The target is a polymerase nucleotidyl transferase domain-containing protein from the Patescibacteria group.

Target sequence: MDLQTIKQQALPVLKKHRVSRAAVFGSAVQGEMTAESDVDFLVELPNDVHGFDYIALKLDLEDELKKSLGRDVDVVEYKLIKPSLKSYILPTQMPIY

Starting antibody Fv, numbered sequentially along each chain: VH: EVKLVESGGGLVQPGGSLTLSCATSGFTLSFYYMYWVRQTPEKRLEWVAYIDTYDDDTYYSDAVKGRFTISRDNAKNTLFLQMSRLKSEDTAVYYCARFWMMFMDYWGQGTSVTVSS VL: DVVMTQTPLSLPVSLGDQASISCRSSQSLLDPDGNNLLHWYLQKPGQSPKLLIYKASNRASGVPDRFSGSGSGTDFTLKISRVEAEDLGVYFCSQGVEIYPVTFGGGTKLEIK

Predicted complex (target, then binder):
């Protein structure tokens, strides 16, 4: 599955969940993707969702992305990237929007 | 197509100020680490400053820290380098560069800064 | 800081010659995935630097196959199998292991003897 297909299939799901900023990172961008590889997303989630609603939003987003792409996904929030990984992850992202 | 175009260089006296601009097109500026790199008269390449993505944290070489400010305006697709208290050692051609996949994949054409009394 | 040392500083050649440029780093440029984060840029006369080789051995888009990169860890080589007039300029190596700061070699000027 190439990056353009990932972008096209993920875009309506991301918009439905009110994701304000999104990118792909990891093996899919670096050309190291295997059939078993997860697709890794960076997202900015809505600021007005808390508690159980936040957990539900994130789980629904991951489930719908998994269904749309036909493989496991990993959703990482920009604001929760560990500082030690920031300079490794962010310079290698591919923007969705 | 990715384009980077620097402007704002010129001749300035020691202690003076200058603001360089880098007009970008062909990519979403807010997603990329962006660098200013300078080339000295001796033709050495030196990093000057960079701005990261998302948080827009800024980083500076020791040679310019406290004197230069990197910034960007994503709505105008423009990267800036505000330079103050300029020294003769700051004389160089200044490039903006897009940093992606751990290398600088696109460079501008450069703008010349000469600091001379 | 990762120190990058290039040799030679000047490399006079005749057109059609093979050219070889060395770059050494003060520390290993291997990342955990086994990639060598060593990159080559070419600055042609009157132009800005442009990416030539990334990750030690991968040619950037549009770079002819007469350019090849090799090496691992701390020692790297750029070879040009048959130098053409368009290959003249200054070659820089750079490391991508540490981005605060990114560092460059001192450059190698490829010129007609």
């Amino acid at each position: 599955m190439d990056l353009q297909t990932i972008k096209q299939q993920a875009l309506p799901v991301l918009k439905k969940h009110r994701v304000s900023r999104a990118a792909v990172f990891g093996s899919a961008v670096q050309g190291e993707m295997t059939a078993e590889s997860d697709v890794d997303f960076l997202v900015e989630l809505p600021n007005d969702v808390h508690g159980f609603d936040y957990i539900a939003l994130k789980l629904d987003l991951e489930d719908e992305l998994k269904k749309s792409l036909g493989r496991d996904v990993d959703v990482v929030e920009y604001k929760l990237i560990k500082p030690s990984l920031k300079s490794y992850i962010l310079p290698t992202q591919m923007p969705i929007y | 197509e990715v384009k980077l175009v620097e402007s704002g260089g010129g001749l300035v006296q020691p202690g003076g100020s200058l603001t360089l601009s880098c007009a970008t097109s062909g990519f979403t500026l807010s997603f990329y680490y962006m660098y200013w790199v300078r080339q000295t008269p001796e033709k050495r390449l030196e990093w000057v400053a960079y701005i990261d993505t998302y948080d827009d944290d800024t980083y500076y070489s020791d040679a310019v820290k406290g004197r230069f400010t990197i910034s960007r305006d994503n709505a105008k697709n423009t990267l800036f380098l505000q330079m103050s208290r300029l020294k003769s050692e700051d004389t160089a051609v200044y490039y903006c560069a897009r940093f992606w996949m751990m290398f600088m994949d696109y460079w501008g054409q450069g703008t010349s800064v000469t600091v001379s009394s | 800081d990762v120190v990058m040392t290039q040799t030679p500083l000047s490399l006079p050649v005749s057109l059609g010659d093979q050219a070889s440029i060395s770059c050494r780093s003060s520390q290993s440029l291997l990342d955990p995935d086994g990639n060598n984060l060593l990159h080559w840029y070419l600055q042609k006369p009157g132009q800005s630097p442009k990416l030539l080789i990334y990750k030690a051995s991968n040619r950037a888009s549009g770079v002819p196959d007469r350019f090849s990169g090799s090496g691992s860890g701390t020692d790297f080589t750029l070879k040009i199998s048959r130098v053409e007039a368009e290959d003249l300029g200054v070659y820089f190596c750079s490391q991508g292991v540490e981005i605060y700061p990114v560092t460059f070699g001192g450059g190698t000027k490829l010129e007609i003897k």

All structures here are computed, and effects on binding are judged from those models, not measured.

The first design combines heavy Asp52→Glu in CDR-H2 with heavy Met102→Leu in CDR-H3, and is predicted to be severely damaging. In the baseline, which is the starting Fv, Asp52 forms a salt bridge with target Lys86, and Met102 lies against target Pro91 and Thr92. The variant cannot be placed reliably. Both edits are conservative, but a longer acid or a branched side chain may fit poorly, and either could be responsible.

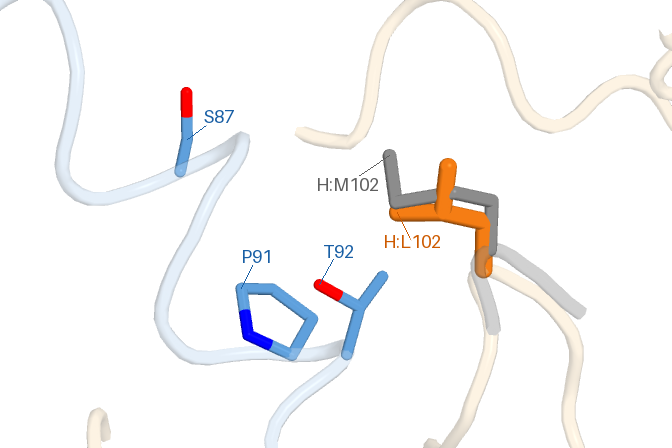
Heavy Met102→Leu beside target Ser87, Pro91 and Thr92, with the old side chain gray, the new one orange and target residues blue. Only one of the repeated predictions is pictured each time, with dashes for its possible hydrogen bonds; the text follows the consensus of the predictions, so the two can differ.

Heavy Tyr33→Trp, in CDR-H1, is predicted to be highly damaging. Tyr33 rests on target Leu90 and Pro91, where a helix gives way to a loop, and this edit alone leaves the complex without a dependable model. Tryptophan is also aromatic, so its bulk or the missing hydroxyl is the likelier problem.

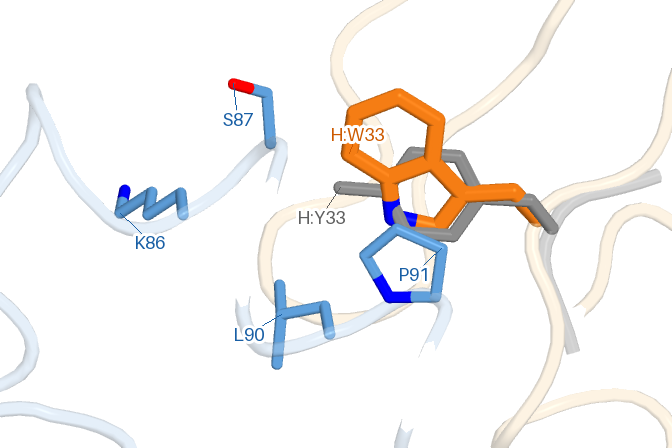
Heavy Tyr33→Trp with target Lys86, Ser87, Leu90 and Pro91.

Pairing heavy Tyr32→Val with heavy Trp100→His is also predicted to do heavy damage. Tyr32, in CDR-H1, covers target Pro95. Trp100, in CDR-H3, touches target Val29 and hydrogen-bonds to the backbone of target Gln93. No convincing complex emerges, perhaps because both replacements offer less nonpolar surface.

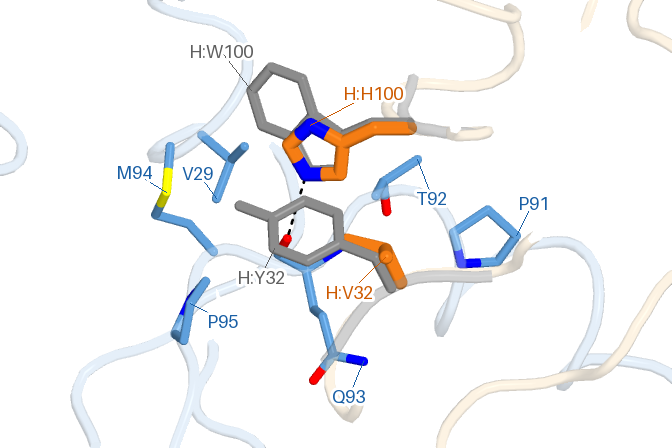
Heavy Trp100→His and Tyr32→Val near target Val29 and Pro91 through Pro95.

The next design carries heavy Tyr33→Asp, Asp55→Val and Met101→Trp, a set predicted to be very damaging. It puts a charge where Tyr33 meets target Leu90 and Pro91, and removes the CDR-H2 salt bridge from Asp55 to target Lys86. It also enlarges Met101, which fits against target Val29, Gln30 and Thr92 while its backbone bonds to that of Pro91. The binding mode becomes uncertain, and any of these changes could be the cause.

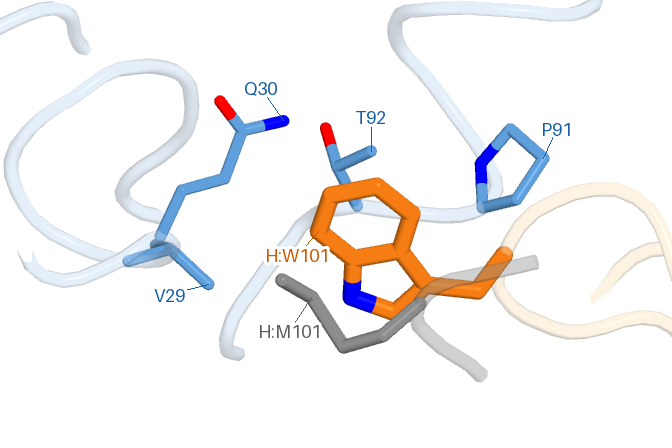
Heavy Met101→Trp with target Val29, Gln30, Pro91 and Thr92.

Heavy Phe31→Gly, in CDR-H1, is predicted to be tolerated, with about the same result as the baseline. The phenyl ring lies across the target's Arg21–Ala23 strand and loop residues Gln93, Pro95 and Tyr97. Glycine keeps only the backbone hydrogen bond to Gln93, and light Ile99 also loses touch with target Ser87. The ring apparently contributes less than its broad footprint suggests. The baseline keeps Phe31.

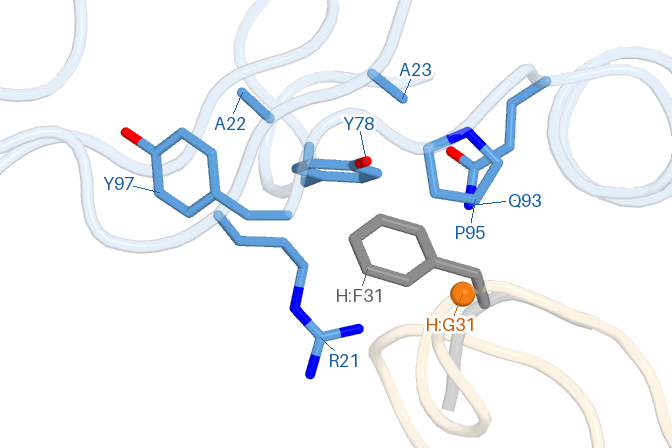
Heavy Phe31→Gly with target Arg21, Ala22, Ala23, Gln93, Pro95 and Tyr97.

For heavy Thr53→Asn, in CDR-H2, the predicted effect is advantageous. Threonine only grazes target Arg21, Leu90 and Gln93, whereas the longer asparagine hydrogen-bonds to the Leu90 backbone. Heavy Met102 and light Asp31 now engage target Tyr88, and the backbone bond to Arg21 passes from heavy Ser30 to heavy Tyr54. Heavy Phe31 loses its Arg21 contact and its bond to Gln93. The gain may come from the new bond or from this wider resettling. This design becomes the baseline.

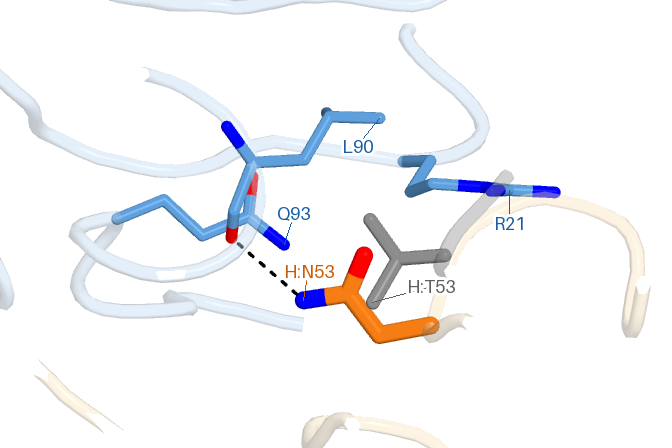
Heavy Thr53→Asn with target Arg21, Leu90 and Gln93.

The reversal heavy Asn53→Thr, made with light Asp31→Leu and light Glu98→Pro, is predicted to be advantageous too. Thr53 gives up the Leu90 bond, and heavy Ser30 regains its bond to target Arg21. In CDR-L1, Leu31 drops the aspartate's hydrogen bond to target Tyr88 and has no lasting contact in this model. In CDR-L3, where Glu98 had no lasting contact, Pro98 nestles against the target helix at Ser87 and Tyr88 and makes a backbone hydrogen bond to Ser87. A compact, rigid ring plausibly suits that surface, though its share of the gain is not isolated. All three edits carry forward, so the baseline differs from the start only in the light chain.

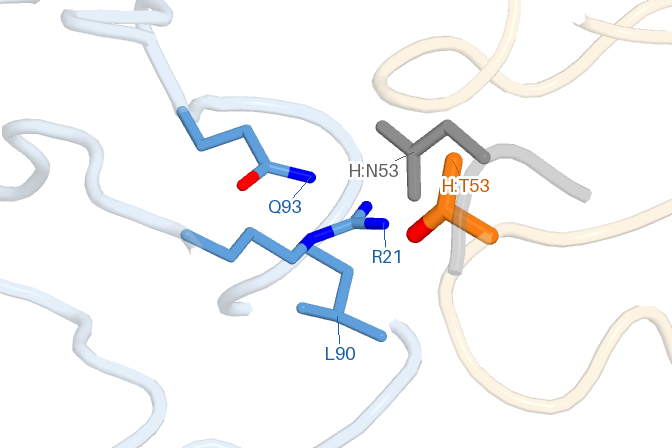
Heavy Asn53→Thr with target Arg21, Leu90 and Gln93.

Heavy Phe31→Val, heavy Tyr32→Ile and light Pro98→Lys together are predicted to be badly damaging. They remove the rings that meet target Pro95 and the Ser87–Tyr88 surface, and the Fv finds no well-defined position. Since glycine was tolerated at heavy 31, losing that ring is a weak explanation. Valine's branching, the loss of Tyr32 or a lysine near target Lys86 could each matter.

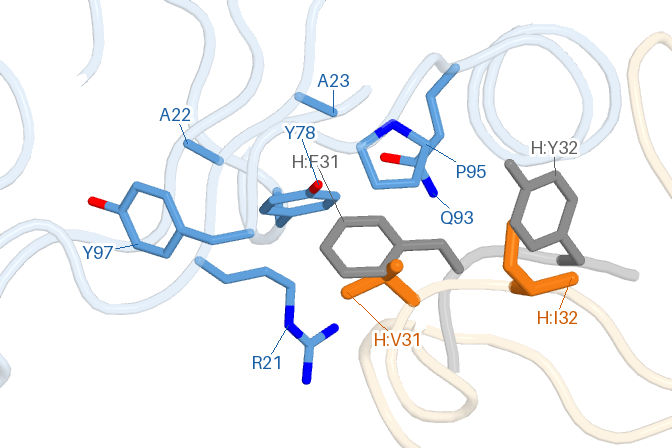
Heavy Phe31→Val and Tyr32→Ile near target Arg21, Ala22, Ala23, Pro95 and Tyr97.

Severe damage is likewise predicted for heavy Tyr32→Glu with light Ile99→Ala. The first swaps the ring on target Pro95 for a charge, and the second shortens a CDR-L3 side chain that leans on target Tyr88. The complex is again unresolved. Valine, isoleucine and glutamate at heavy 32 have all accompanied large setbacks, which suggests the tyrosine matters, although other edits were always present.

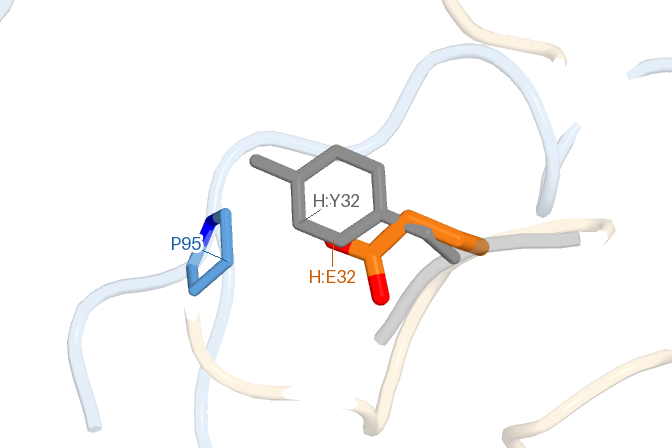
Heavy Tyr32→Glu beside target Pro95, with the variant laid onto the earlier design's pose.

Heavy Phe31→Tyr with light Val97→Leu is predicted to be advantageous. Tyr31 keeps most of the ring's contacts and the backbone bond to target Gln93, and adds hydrogen bonds to the backbones of target Ala22 and Tyr97. Its hydroxyl appears to tie the target's strand and loop to a ring that previously just lay on them. Light 97, in CDR-L3, makes no persistent contact before or after, so any effect there is probably indirect. Elsewhere, light Ile99 trades target Tyr88 for a backbone bond to Ser87, heavy Met102 regains target Thr92, and heavy Trp100 leaves target Val29. Both edits enter the baseline.

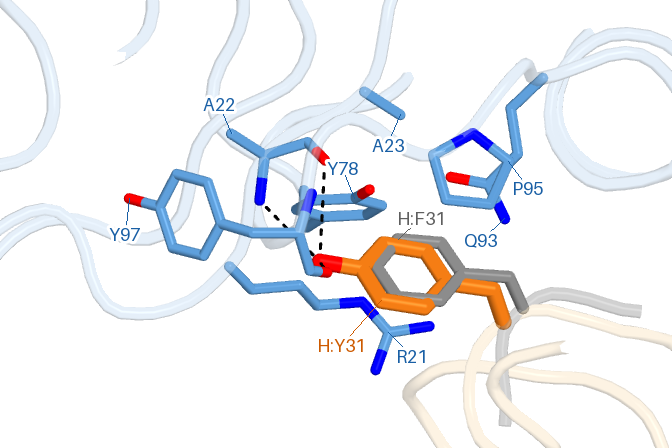
Heavy Phe31→Tyr with target Arg21, Ala22, Ala23, Gln93, Pro95 and Tyr97.

Heavy Tyr31→Phe with light Leu31→Phe is predicted to be damaging. Without the hydroxyl, heavy 31 loses its bonds to target Ala22 and Tyr97 and its contact with Ala22 and Ala23. Light Leu31 touches target Tyr88 in this baseline, and phenylalanine does the same. Light Asp33 gains a bond to Tyr88, while heavy Tyr54 slips off target Lys79. The result supports a role for the hydroxyl, though the light edit may contribute.

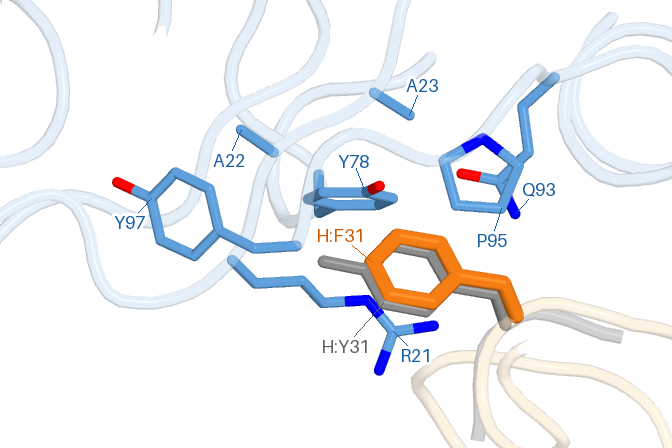
Heavy Tyr31→Phe with target Arg21, Ala22, Ala23, Gln93, Pro95 and Tyr97.

A design with heavy Ser30→Arg and heavy Asp57→His is predicted to be strongly damaging. Position 30, in CDR-H1, keeps its backbone bond to target Arg21 but now holds a positive charge close to that arginine. In CDR-H2, Asp57 only brushes target Lys86 by this stage, and histidine makes no stable contact. Repulsion from Arg21 is a likely cause, perhaps compounded by the loss of negative charge near Lys86.

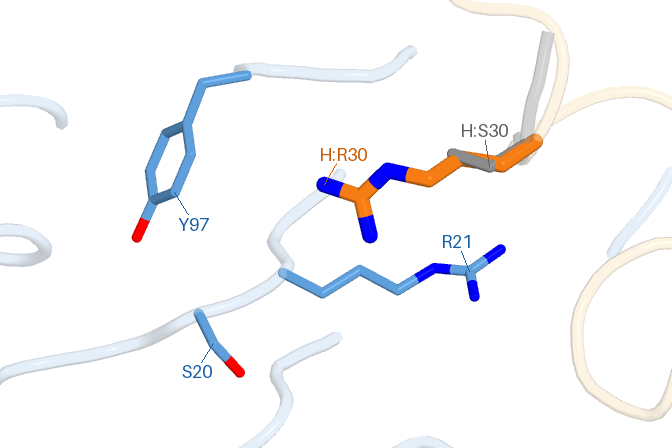
Heavy Ser30→Arg with target Ser20, Arg21 and Tyr97.

The combination of heavy Ser30→Gly, heavy Tyr31→Phe and light Pro98→Glu is predicted to be deeply damaging. It removes the hydroxyl that bonds to target Ala22 and Tyr97 and the proline against target Ser87 and Tyr88, and may loosen the backbone that binds target Arg21. No trustworthy complex results. Heavy Phe31 and light Glu98 both occur in the starting Fv, so their return alone does not readily explain so large a loss.

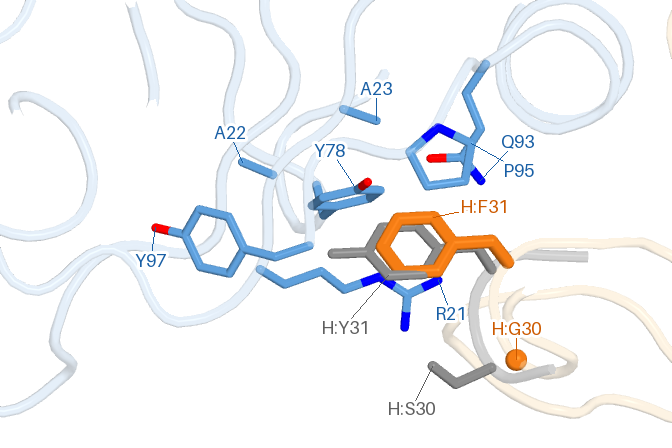
Heavy Tyr31→Phe and Ser30→Gly near target Arg21, Ala22, Ala23, Pro95 and Tyr97.

Heavy Tyr54→Arg, heavy Met101→Tyr and light Pro98→Val are together predicted to be highly damaging. Tyr54, in CDR-H2, sits among target Arg21, Glu44, Tyr78 and Lys79 and hydrogen-bonds to Glu44. Arginine could pair with that acid but would have basic neighbors. A rigid ring at heavy 101 may crowd target Val29, Gln30 and Thr92, and valine alters the light-chain loop facing target Ser87 and Tyr88. With the docking uncertain, these possibilities cannot be separated.

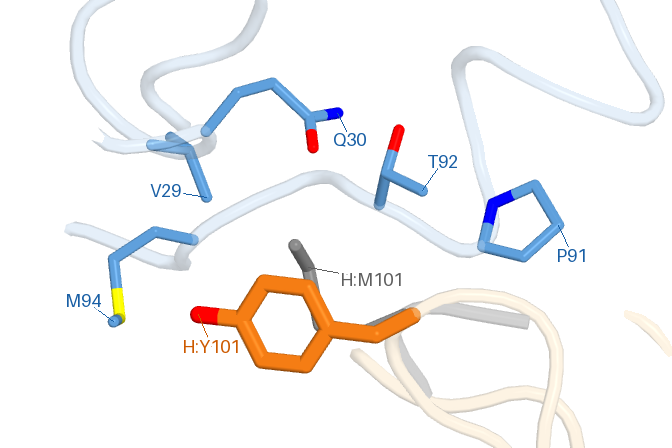
Heavy Met101→Tyr near target Val29, Gln30, Pro91, Thr92 and Met94, with the variant laid onto the earlier design's pose.

The prediction for heavy Tyr54→Glu, light Leu31→Asp and light Pro98→Glu is also one of severe damage. Glutamate at heavy 54 would replace a hydrogen bond to target Glu44 with a like charge, while the light edits restore the original acids in place of nonpolar contacts with target Tyr88. The model settles on no clear arrangement. Since the starting Fv accommodates those light-chain acids, losing Tyr54 is the leading suspect.

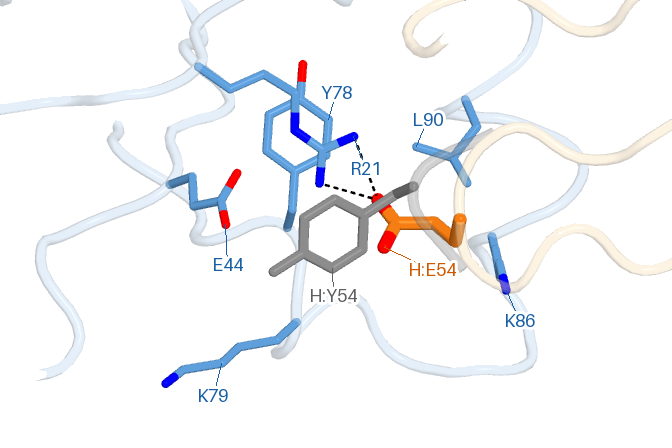
Heavy Tyr54→Glu with target Arg21, Glu44, Tyr78, Lys79, Lys86 and Leu90.

Heavy Tyr31→Arg, Thr53→Glu and Tyr54→Phe are jointly predicted to be very damaging. Arg31 keeps the bonds to the target Ala22 and Tyr97 backbones and reaches Tyr78, but brings its charge close to Arg21. Thr53, which in this baseline bonds to Arg21 and touches Leu90, gives way to a glutamate that forms a salt bridge with Arg21 and bonds to target Gln93. Phe54 loses the Glu44 bond and lies against target Tyr78, Lys86 and Leu90, and heavy Ser30 releases Arg21. The new polar contacts seem unable to offset the repulsion and the lost Tyr54 hydroxyl.

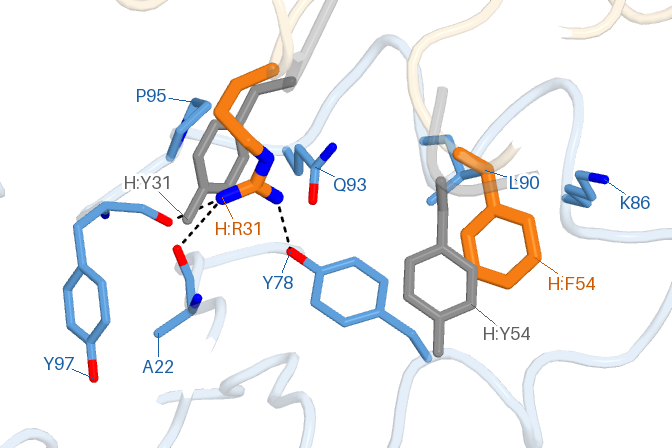
Heavy Tyr31→Arg and Tyr54→Phe near target Ala22, Tyr78, Lys86, Leu90, Gln93 and Tyr97.

Heavy Ser30→Gly, Tyr31→Asp and Tyr54→Glu make a design predicted to be severely damaging. Acids might seem suited to the surroundings of target Arg21, but no credible complex forms. Aspartate is probably too short to reproduce the tyrosine's bonds to target Ala22 and Tyr97, glutamate would face target Glu44, and glycine may again loosen CDR-H1.

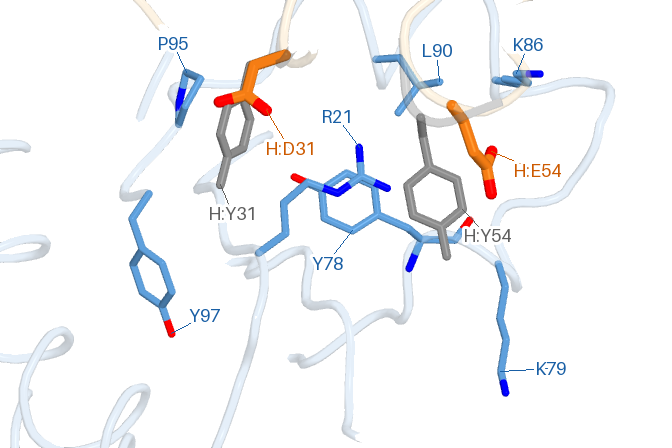
Heavy Tyr31→Asp and Tyr54→Glu near target Arg21, Tyr78, Lys79, Pro95 and Tyr97.

The best design overall carries heavy Phe31→Tyr with light Asp31→Leu, Val97→Leu and Glu98→Pro. It is predicted to bind far better than the starting Fv, and its interface is modelled with confidence.

Its sequence: VH: EVKLVESGGGLVQPGGSLTLSCATSGFTLSYYYMYWVRQTPEKRLEWVAYIDTYDDDTYYSDAVKGRFTISRDNAKNTLFLQMSRLKSEDTAVYYCARFWMMFMDYWGQGTSVTVSS VL: DVVMTQTPLSLPVSLGDQASISCRSSQSLLLPDGNNLLHWYLQKPGQSPKLLIYKASNRASGVPDRFSGSGSGTDFTLKISRVEAEDLGVYFCSQGLPIYPVTFGGGTKLEIK

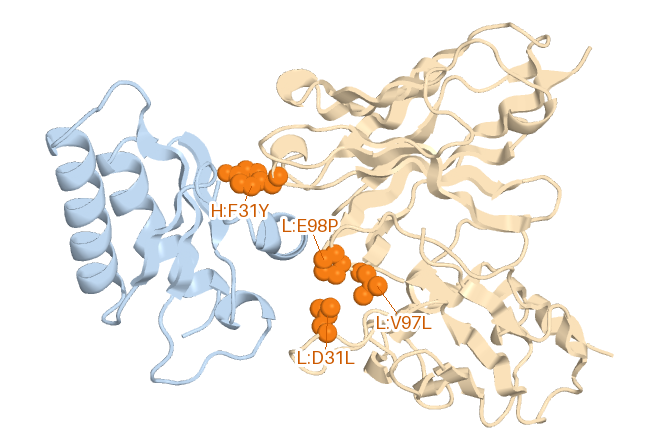
The final complex, with the target pale blue, the binder pale orange and side chains that differ from the start as orange spheres.

The predictions favor uncharged aromatic side chains, with well-placed hydroxyls, on the heavy chain. Tyr31 bonds to the backbones of target Ala22 and Tyr97, and Tyr54 to target Glu44. Tyr32 covers target Pro95, and Tyr33 covers Leu90 and Pro91, where tryptophan is disfavored even as a lone edit. CDR-H3 holds the target's Pro91–Met94 loop through heavy Phe99, Trp100, Met101 and Met102, combining nonpolar contact with bonds to the target backbone.

Around that core, the models favor small neutral residues at heavy 30 and 53 beside target Arg21, with asparagine an option at 53. They also retain heavy Asp55 against target Lys86, the salt bridge that persists from the start. At target Ser87 and Tyr88, they favor nonpolar light Leu31 and Pro98, supported by the backbone of light Ile99.

The predictions argue against positive charge near target Arg21, replacing heavy Tyr32 or Tyr54, and bulky rings at heavy 101. These cautions come from combined edits, so they are less certain for any one position.